Substitutions in an antibody Fv designed against a GntR family regulator

The target is a GntR family transcriptional regulator from Eubacteriales, or possibly one domain of it: MFSIDFRNPKPIYEQLSDSIEKLAIKGILKPDEQLPSVRQLAMELSINPNTIQRAYTALESKGITYSVKGRGSFICPNCKDAINNRLENIKNEIQKLVYEARDIGATDDLISSWIK

The starting antibody Fv has these variable domains: VH: DVQLQESGPSLVKPSQTLSLTCSVTGDYIRSDEYSWIRKFPGNRLEYMGYVFDAETTDYNPSLKSRISITRDTSKNQYYLDLNSVTTEDTATYYCANNDRPYWGQGTLVTVSA VL: DIVLTQSPATLSVTPGNSVSLSCRASQSIDKILHWYQQKSHESPRLLIKYASKLESGIPSRFRGRGRGTRFRLSINSVETEDFGMYFCQQNDQQPYTFGGGTKLEIK

Co-folded model of the target and the binder:
């Protein structure tokens, strides 16, 4: 089930797109699985249909889903490239933080201890 | 919590432009849709339109030639401009958030010579 | 434009009794209908989304039902704080429209 927190200032469409992406990464939403229609999901979650559409558009731009005119939105059969791009960005951010930690005096042993 | 408050002139002359401001305070939610709704004498409500960002607006077709809804995110403000007003535009004007149940208190605007 | 017709225009009730308000759409809007309450000198307050989903903080004596073109708002055991105007609204098709309202008043 998708988790939306109306009190959280994070945009609702981002909360929704992140939730769907996470389910796709975990394999809970399978390749070529059809997402609910915008109309149906808006009624189920009690949110603005435009917000659902914005979330689906964001997912498609990230390569997590594809759309078929008249049939709806589907999980990409190979979203591995999109996942790998996300992991590469995460790797780069971790490397930047490690560089900053070393620059202020952290030892390799100390930094390695943070990963346990 | 979020609060919306309308401000602007309470009296506008026919043929002029009606300009109102919606100020948002508290936990600002800048990626929501903000809309303008008006209530005429006799309790008829009319949805005027919304803005989401600079490229995404939607206006009631009956007002499309006269209406502009814009935003300034640096000031947490949303604006209504209604051109060429007549006495039929006399109403209480509300701003509202389409994504969460927040409404302003409303401001009465009278269009009169 | 989708026309929402509310009836009755005015409904007089003694506190403690139950009432039902009607909203009819000129074409099917599925369940994409919302109910608002507006008391004198206040802004509209959302009661129910999508015909039947009660908003947080709204008393359980309010209940909505309907699909397609016919919708009803029920208030079980009306309390004095419930008197005021009730509006239905659709946002299935633009332009979004409101019903003409039902005034709930003390008998």
């Amino acid at each position: 089930m998708f988790s939306i927190d109306f009190r959280n200032p994070k945009p609702i469409y981002e909360q929704l797109s992140d939730s769907i992406e996470k389910l796709a990464i975990k394999g809970i939403l399978k390749p070529d699985e059809q997402l609910p229609s915008v109309r149906q999901l808006a009624m189920e979650l009690s949110i603005n249909p435009n917000t659902i559409q914005r979330a689906y558009t964001a997912l498609e731009s990230k390569g997590i889903t594809y759309s078929v005119k008249g049939r709806g939105s589907f999980i990409c059969p190979n979203c591995k490239d999109a996942i790998n791009n996300r992991l590469e960005n995460i790797k780069n951010e971790i490397q930047k933080l490690v560089y900053e930690a070393r620059d202020i005096g952290a030892t390799d042993d100390l930094i390695s201890s943070w990963i346990k | 919590d979020v609060q919306l408050q309308e401000s602007g002139p309470s009296l506008v002359k026919p043929s002029q432009t009606l300009s109102l401001t919606c100020s948002v305070t508290g936990d600002y939610i800048r990626s929501d849709e903000y809309s303008w709704i008006r209530k005429f004498p006799g309790n008829r409500l009319e949805y005027m339109g919304y803005v989401f960002d600079a490229e995404t607006t939607d206006y009631n077709p009956s007002l499309k030639s006269r209406i502009s809804i814009t935003r300034d995110t640096s000031k947490n403000q949303y604006y209504l401009d209604l051109n060429s007003v007549t006495t039929e535009d006399t109403a209480t004007y509300y701003c509202a958030n389409n994504d969460r149940p927040y409404w302003g208190q409303g401001t009465l605007v009278t269009v009169s010579a | 434009d989708i026309v929402l017709t509310q009836s009755p225009a005015t409904l007089s009730v003694t506190p403690g009794n139950s009432v039902s308000l009607s909203c009819r759409a000129s074409q099917s809007i599925d369940k994409i209908l919302h109910w608002y309450q507006q008391k004198s000198h206040e802004s509209p307050r959302l009661l129910i989304k999508y015909a039947s989903k009660l908003e947080s903080g709204i008393p359980s004596r309010f209940r909505g039902r309907g699909r397609g073109t016919r919708f009803r708002l029920s208030i079980n055991s009306v309390e004095t704080e419930d008197f005021g105007m009730y509006f239905c609204q659709q946002n299935d098709q633009q332009p979004y429209t409101f019903g003409g309202g039902t005034k709930l008043e003390i008998k």

The site combines a loop around target Pro9 and Pro11, a helix running through Arg39 to Glu44, a loop from Ser46 to Asn48, and a helix carrying Asn50, Thr51 and Arg54. In the starting design, the heavy chain meets target Pro11, Ile12 and the polar patch from Asn48 to Arg54, while the light chain covers target Arg39 to Ile47. Residues are numbered sequentially along each chain, not by an antibody scheme. All structures and effects on binding come from a predictive model, and none is measured. Each variant is compared with its parent, the best design up to that point.

The first variant is heavy-chain S31I + F52M. In the parent, Ser31 in CDR-H1 rests against target Pro11, and Phe52 in CDR-H2 lies against target Arg54. The variant is far less likely to bind, by the model, and is discarded. It has no reliable placement on the target. Crowding at position 31 or loss of the ring beside the arginine could be responsible, but the two effects cannot be separated.

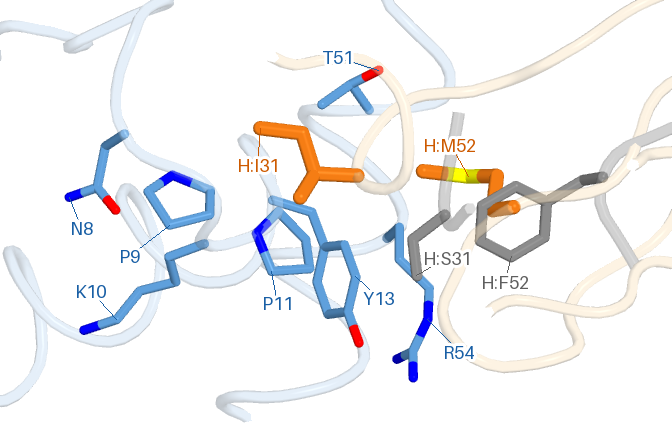
Heavy-chain S31I + F52M near target Pro11, Tyr13 and Arg54, with old side chains in gray, new ones in orange and target residues in blue. Here and below, any dashes link polar atoms that lie close in one sampled model; a bond that most other predictions lack is treated as absent in the text.

Light-chain Q93E alters a CDR-L3 glutamine that has no consistent contact with the target. Predicted affinity is essentially unchanged, and the parent stays. The glutamate also finds no partner, which probably explains why the added charge matters little.

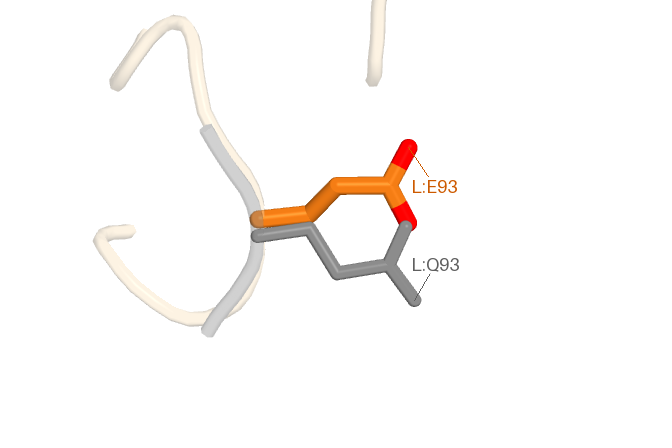
Light-chain Q93E, with no target residue near enough to show.

In CDR-H3, heavy-chain D99L replaces an aspartate that hydrogen-bonds to target Thr51. The substitution is expected to reduce affinity and is not kept. The model cannot place this variant with confidence, so its contacts are uncertain. A leucine side chain cannot accept a hydrogen bond and plausibly suits this polar spot poorly.

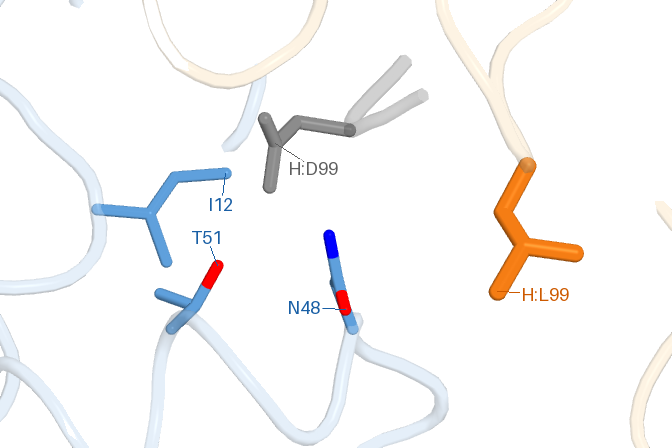
Heavy-chain D99L, superimposed on the parent's pose, beside target Ile12, Asn48 and Thr51.

Heavy-chain T56D changes a CDR-H2 threonine that only grazes target Arg54. By the model, this variant is more likely to bind, and it becomes the parent. Asp56 forms a salt bridge with the arginine, which already pairs with heavy-chain Glu33. The added charge pairing appears to outweigh the loss of a hydrogen bond between heavy-chain Tyr50 and target Asn50. Light-chain Lys53 also gains a hydrogen bond to target Ser46.

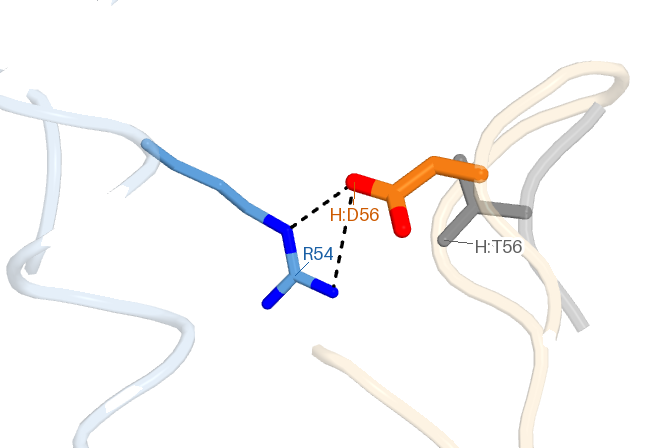
Heavy-chain T56D beside target Arg54.

Light-chain Q94Y puts an aromatic ring in CDR-L3, where the glutamine makes no lasting contact. Binding is predicted to be about as likely as before, so the parent is retained. In this background the tyrosine does not engage the target either.

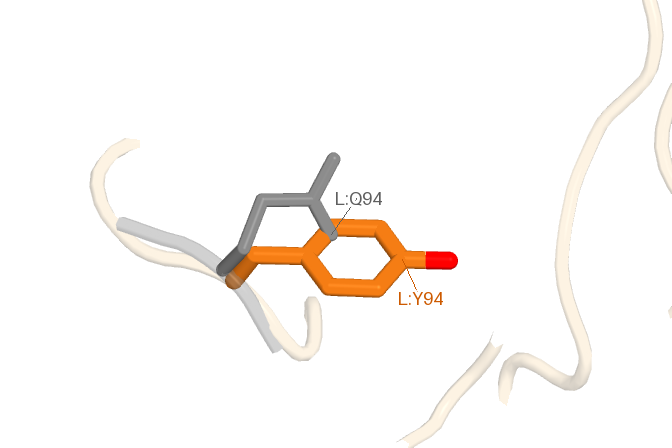
Light-chain Q94Y, with no target residue within drawing range.

Heavy-chain I29V shortens a CDR-H1 side chain that sits against target Pro9. Expected affinity hardly moves, and Ile29 stays. The valine loses the contact, suggesting that it contributes little.

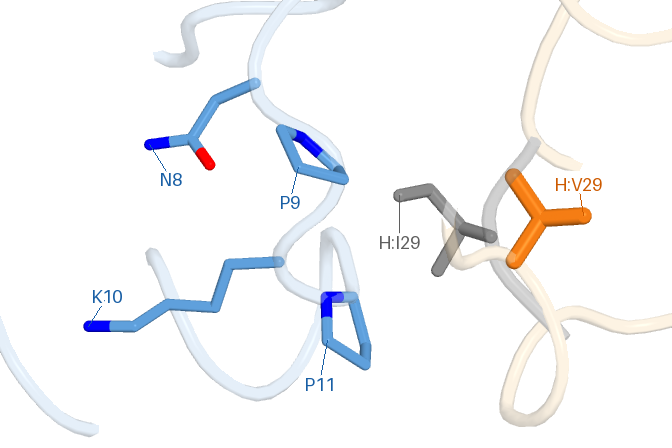
Heavy-chain I29V near target Asn8, Pro9, Lys10 and Pro11.

Light-chain Y50F removes the hydroxyl from a CDR-L2 tyrosine that lies across target Ala42, Met43 and Ser46 and hydrogen-bonds to the backbone of Ile47. The model finds the variant about equally likely to bind, and it is not adopted. Phe50 keeps the packing and extends it to target Ile47, so the ring seems to matter more than the hydroxyl. Elsewhere, light-chain Lys53 loses its bonds to the target backbone, while light-chain Tyr96 gains one to target Asn50.

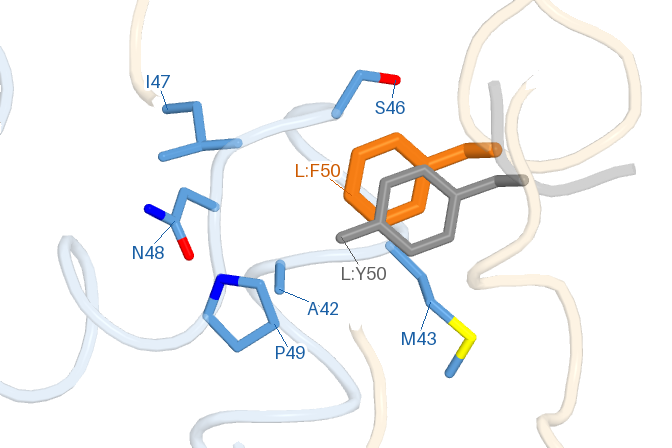
Light-chain Y50F among target Ala42, Met43, Ser46 and Ile47.

Heavy-chain D56E + light-chain Y50G lengthens the acid paired with target Arg54 and removes that same CDR-L2 ring from target Ala42, Met43 and Ser46. Together they are expected to reduce affinity, and both are dropped. Glu56 preserves the salt bridge, but Gly50 only brushes target Ser46, and light-chain Lys53 loses its hydrogen bonds to target Met43, Glu44 and Ser46. The missing ring is the likelier cause, although neither substitution is tested alone.

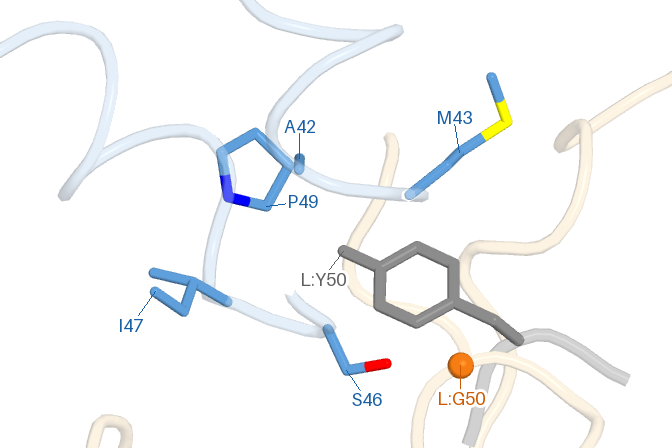
Light-chain Y50G facing target Ala42, Met43, Ser46 and Ile47.

Heavy-chain Y50F concerns a CDR-H2 tyrosine now in marginal contact with target Asn50 and Arg54. The predicted likelihood of binding stays level, leaving the parent in place. The phenylalanine is just as peripheral, consistent with the hydroxyl doing little in this parent.

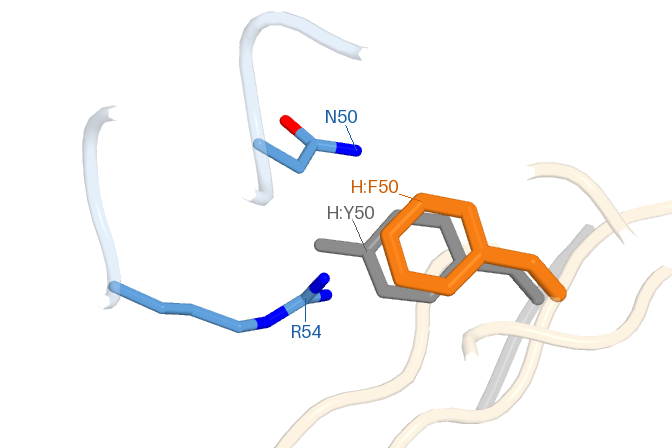
Heavy-chain Y50F near target Asn50 and Arg54.

Heavy-chain E33Q neutralizes the CDR-H1 glutamate that hydrogen-bonds to target Asn48 and Asn50 and forms a salt bridge with Arg54. This variant is less likely to bind, by the model, and Glu33 is kept. Gln33 holds only a hydrogen bond to the arginine, and a new bond from light-chain Tyr96 to target Asn50 apparently does not compensate. Because glutamine is nearly the same size as glutamate, the result points to the charged carboxylate as the useful feature.

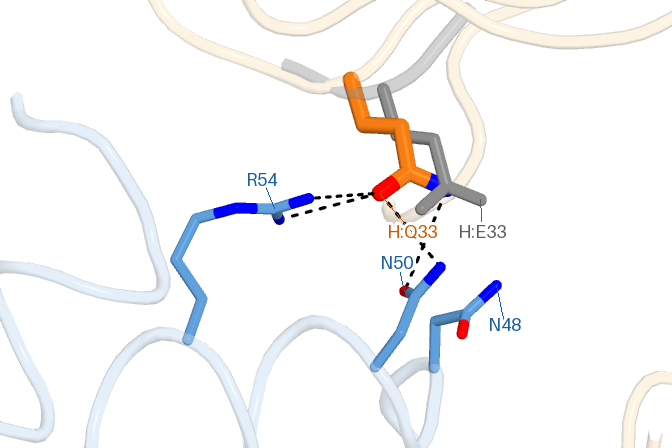
Heavy-chain E33Q with target Asn48, Asn50 and Arg54.

Heavy-chain P101L + light-chain Y96W changes a CDR-H3 proline with no stable contact and a CDR-L3 tyrosine that just reaches target Asn50. The pair is expected to enhance affinity and is carried forward. Trp96 packs against target Asn48, whereas Leu101 stays off the target. Contacts also shift along the target's N-terminal loop. Heavy-chain Tyr28 meets target Arg7, and heavy-chain Arg30 meets target Pro9 and the backbone of Phe6, while heavy-chain Ser31 and Arg100 give up contacts. The larger ring, a CDR-H3 freed from proline's constraint, or both may underlie the gain.

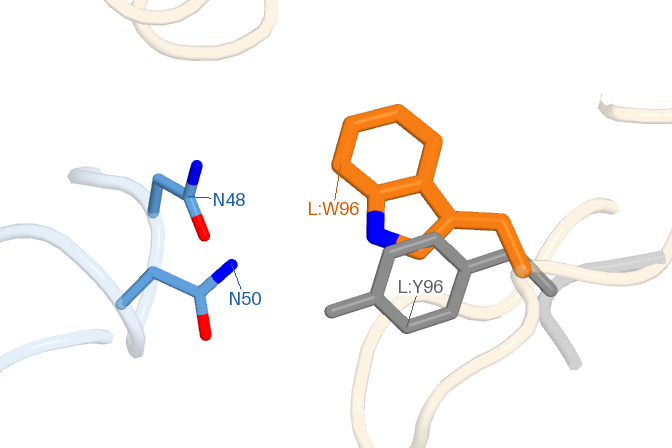
Light-chain Y96W beside target Asn48 and Asn50.

Light-chain Q94Y recurs in this new parent, where Gln94 lightly touches target Asn50. The model rates the variant more likely to bind, making it the next parent. Tyr94 hydrogen-bonds to target Asn48 and lies against Asn50. Hydrogen bonds also form from heavy-chain Tyr50 to target Asn50 and from heavy-chain Asp99 to the backbone of target Asn48. Since the same substitution is neutral in the earlier background, the preceding pair has probably brought position 94 within reach.

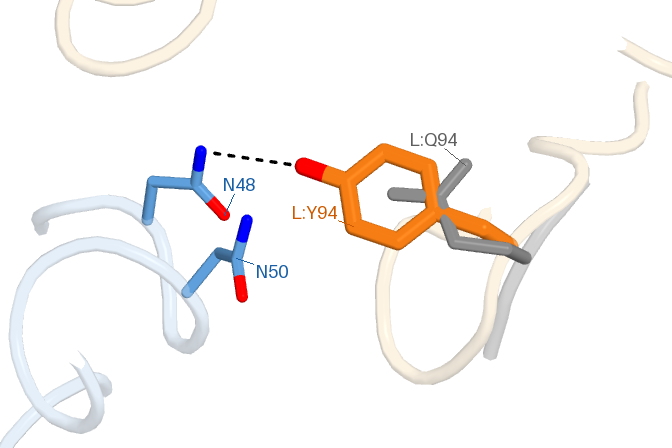
Light-chain Q94Y beside target Asn48 and Asn50.

In heavy-chain F52A + D99N, the original phenylalanine lies against target Tyr13 and Arg54, and the aspartate touches target Ile12 and hydrogen-bonds to Thr51 and the backbone of Asn48. Reduced affinity is expected, and the parent stands. Ala52 scarcely reaches the arginine, while Asn99 keeps the aspartate's contacts and adds target Ile47. CDR-H1 shifts toward target Ile12, and its Tyr28 and Arg30 lose their bonds to the backbone of target Phe6 to Asn8. Either the lost ring or the lost charge could contribute.

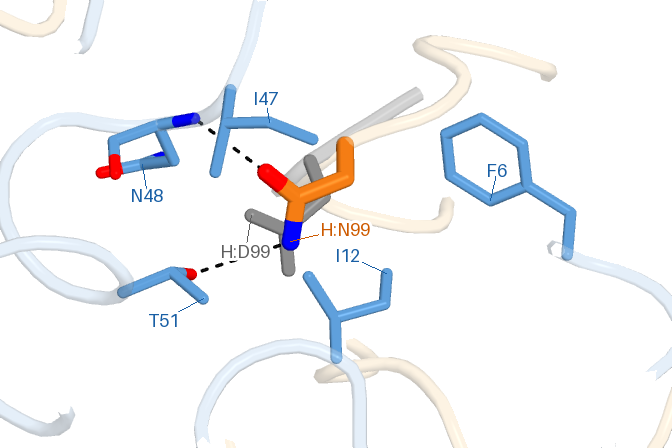
Heavy-chain D99N among target Phe6, Ile12, Ile47, Asn48 and Thr51.

Light-chain Y94H places a smaller ring where tyrosine bonds to target Asn48 and rests on Asn50. Binding becomes less likely, by the model, so the tyrosine remains. His94 bonds to target Asn50 instead, and the bonds that heavy-chain Tyr50 and Asp99 gained alongside the tyrosine disappear. Histidine may be too short to support the same network.

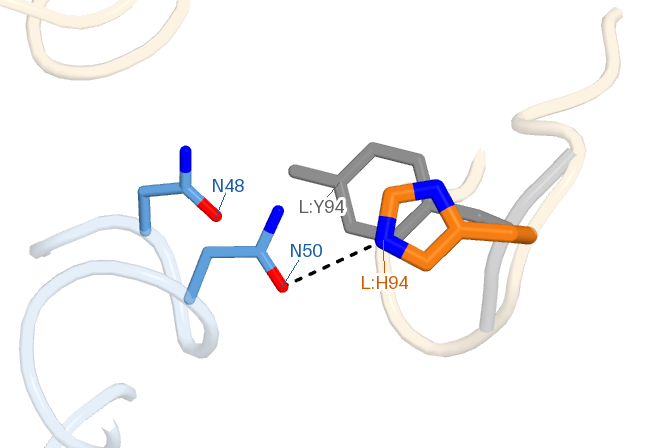
Light-chain Y94H with target Asn48 and Asn50.

Light-chain N91S trims a CDR-L3 asparagine at the fringe of target Asn48 and Pro49. No appreciable change in affinity is predicted, and the variant is set aside. Ser91 keeps only a faint contact with the proline, and light-chain Ile32 regains packing on target Arg39. The asparagine appears to add little.

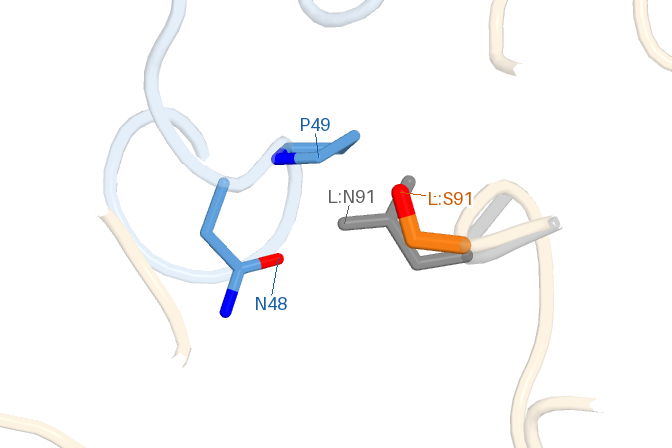
Light-chain N91S near target Asn48 and Pro49.

Heavy-chain N98D adds a negative charge to CDR-H3 at a residue that skims target Asn48. The substitution is expected to reduce affinity and is rejected. Asp98 makes the same slight contact, so the contacts do not explain the result.

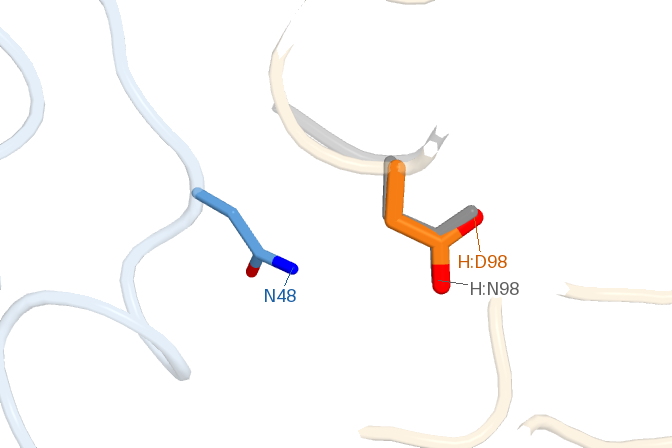
Heavy-chain N98D near target Asn48.

Light-chain Y94L puts an aliphatic side chain in place of the tyrosine that engages target Asn48 and Asn50. By the model, the variant is less likely to bind, and the parent is unchanged. Leu94 has no persistent contact, and the bonds from heavy-chain Tyr50 to target Asn50 and from heavy-chain Asp99 to target Asn48 are again lost. Taken with the histidine result, this suggests that the position benefits from tyrosine's combination of reach, ring and hydroxyl.

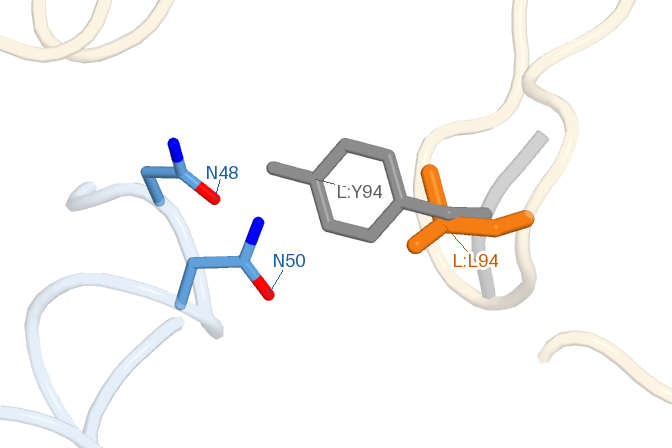
Light-chain Y94L with target Asn48 and Asn50.

Heavy-chain D99N + light-chain Y50V alters the aspartate that contacts target Ile12, Asn48 and Thr51 and the tyrosine that contacts target Met43, Ser46 and Ile47. Expected affinity falls, and neither substitution is kept. Val50 still packs on target Met43 and Ser46 but cannot bond to the Ile47 backbone. Asn99 again retains the local contacts while heavy-chain Tyr28 and Arg30 lose their bonds to the target's N-terminal loop. That recurrence hints that D99N shifts CDR-H1, but no variant isolates it.

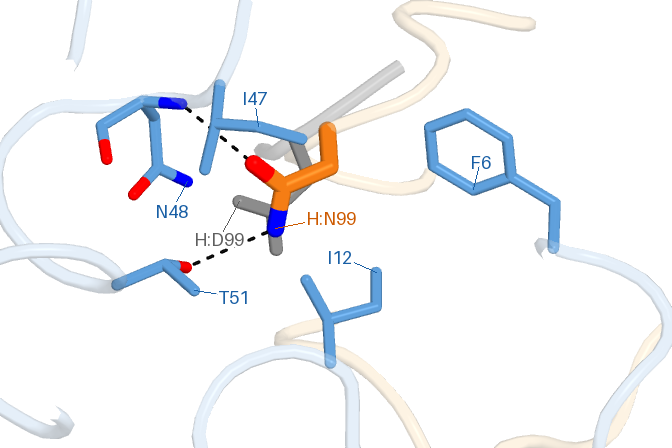
Heavy-chain D99N with target Phe6, Ile12, Ile47, Asn48 and Thr51.

The best design overall carries heavy-chain T56D + P101L and light-chain Q94Y + Y96W. By the model, it is far more likely to bind than the starting Fv, and its interface is predicted with confidence.

Its sequence is: VH: DVQLQESGPSLVKPSQTLSLTCSVTGDYIRSDEYSWIRKFPGNRLEYMGYVFDAEDTDYNPSLKSRISITRDTSKNQYYLDLNSVTTEDTATYYCANNDRLYWGQGTLVTVSA VL: DIVLTQSPATLSVTPGNSVSLSCRASQSIDKILHWYQQKSHESPRLLIKYASKLESGIPSRFRGRGRGTRFRLSINSVETEDFGMYFCQQNDQYPWTFGGGTKLEIK

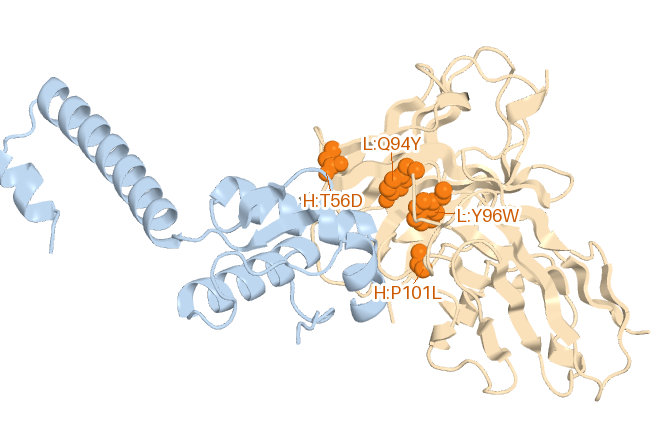
The whole final complex, with the target in pale blue, the binder in pale orange and side chains that differ from the start as orange spheres.

The predictions favor a binder that meets the target's Arg54 and Arg39 with acids. Heavy-chain Glu33 and Asp56 pair with the former, with the ring of heavy-chain Phe52 alongside, and light-chain Asp92 pairs with the latter. Around target Asn48, Asn50 and Thr51, they favor a hydrogen-bond network from heavy-chain Glu33 and Asp99 and light-chain Tyr94. That tyrosine helps only in the background containing heavy-chain Leu101 and light-chain Trp96. Over target Met43 and Ser46, an aromatic residue at light-chain position 50 appears preferable, with tyrosine and phenylalanine comparable. Heavy-chain Tyr28 and Arg30 hold the target's N-terminal loop in the final model, though neither is tested by substitution.

The predictions disfavor neutralizing heavy-chain Glu33, placing leucine at heavy-chain position 99 or aspartate at 98, and replacing light-chain Tyr94 with histidine or leucine. Removing the ring at heavy-chain position 52 or light-chain position 50, or introducing heavy-chain D99N, also looks unfavorable, although that evidence comes only from paired substitutions.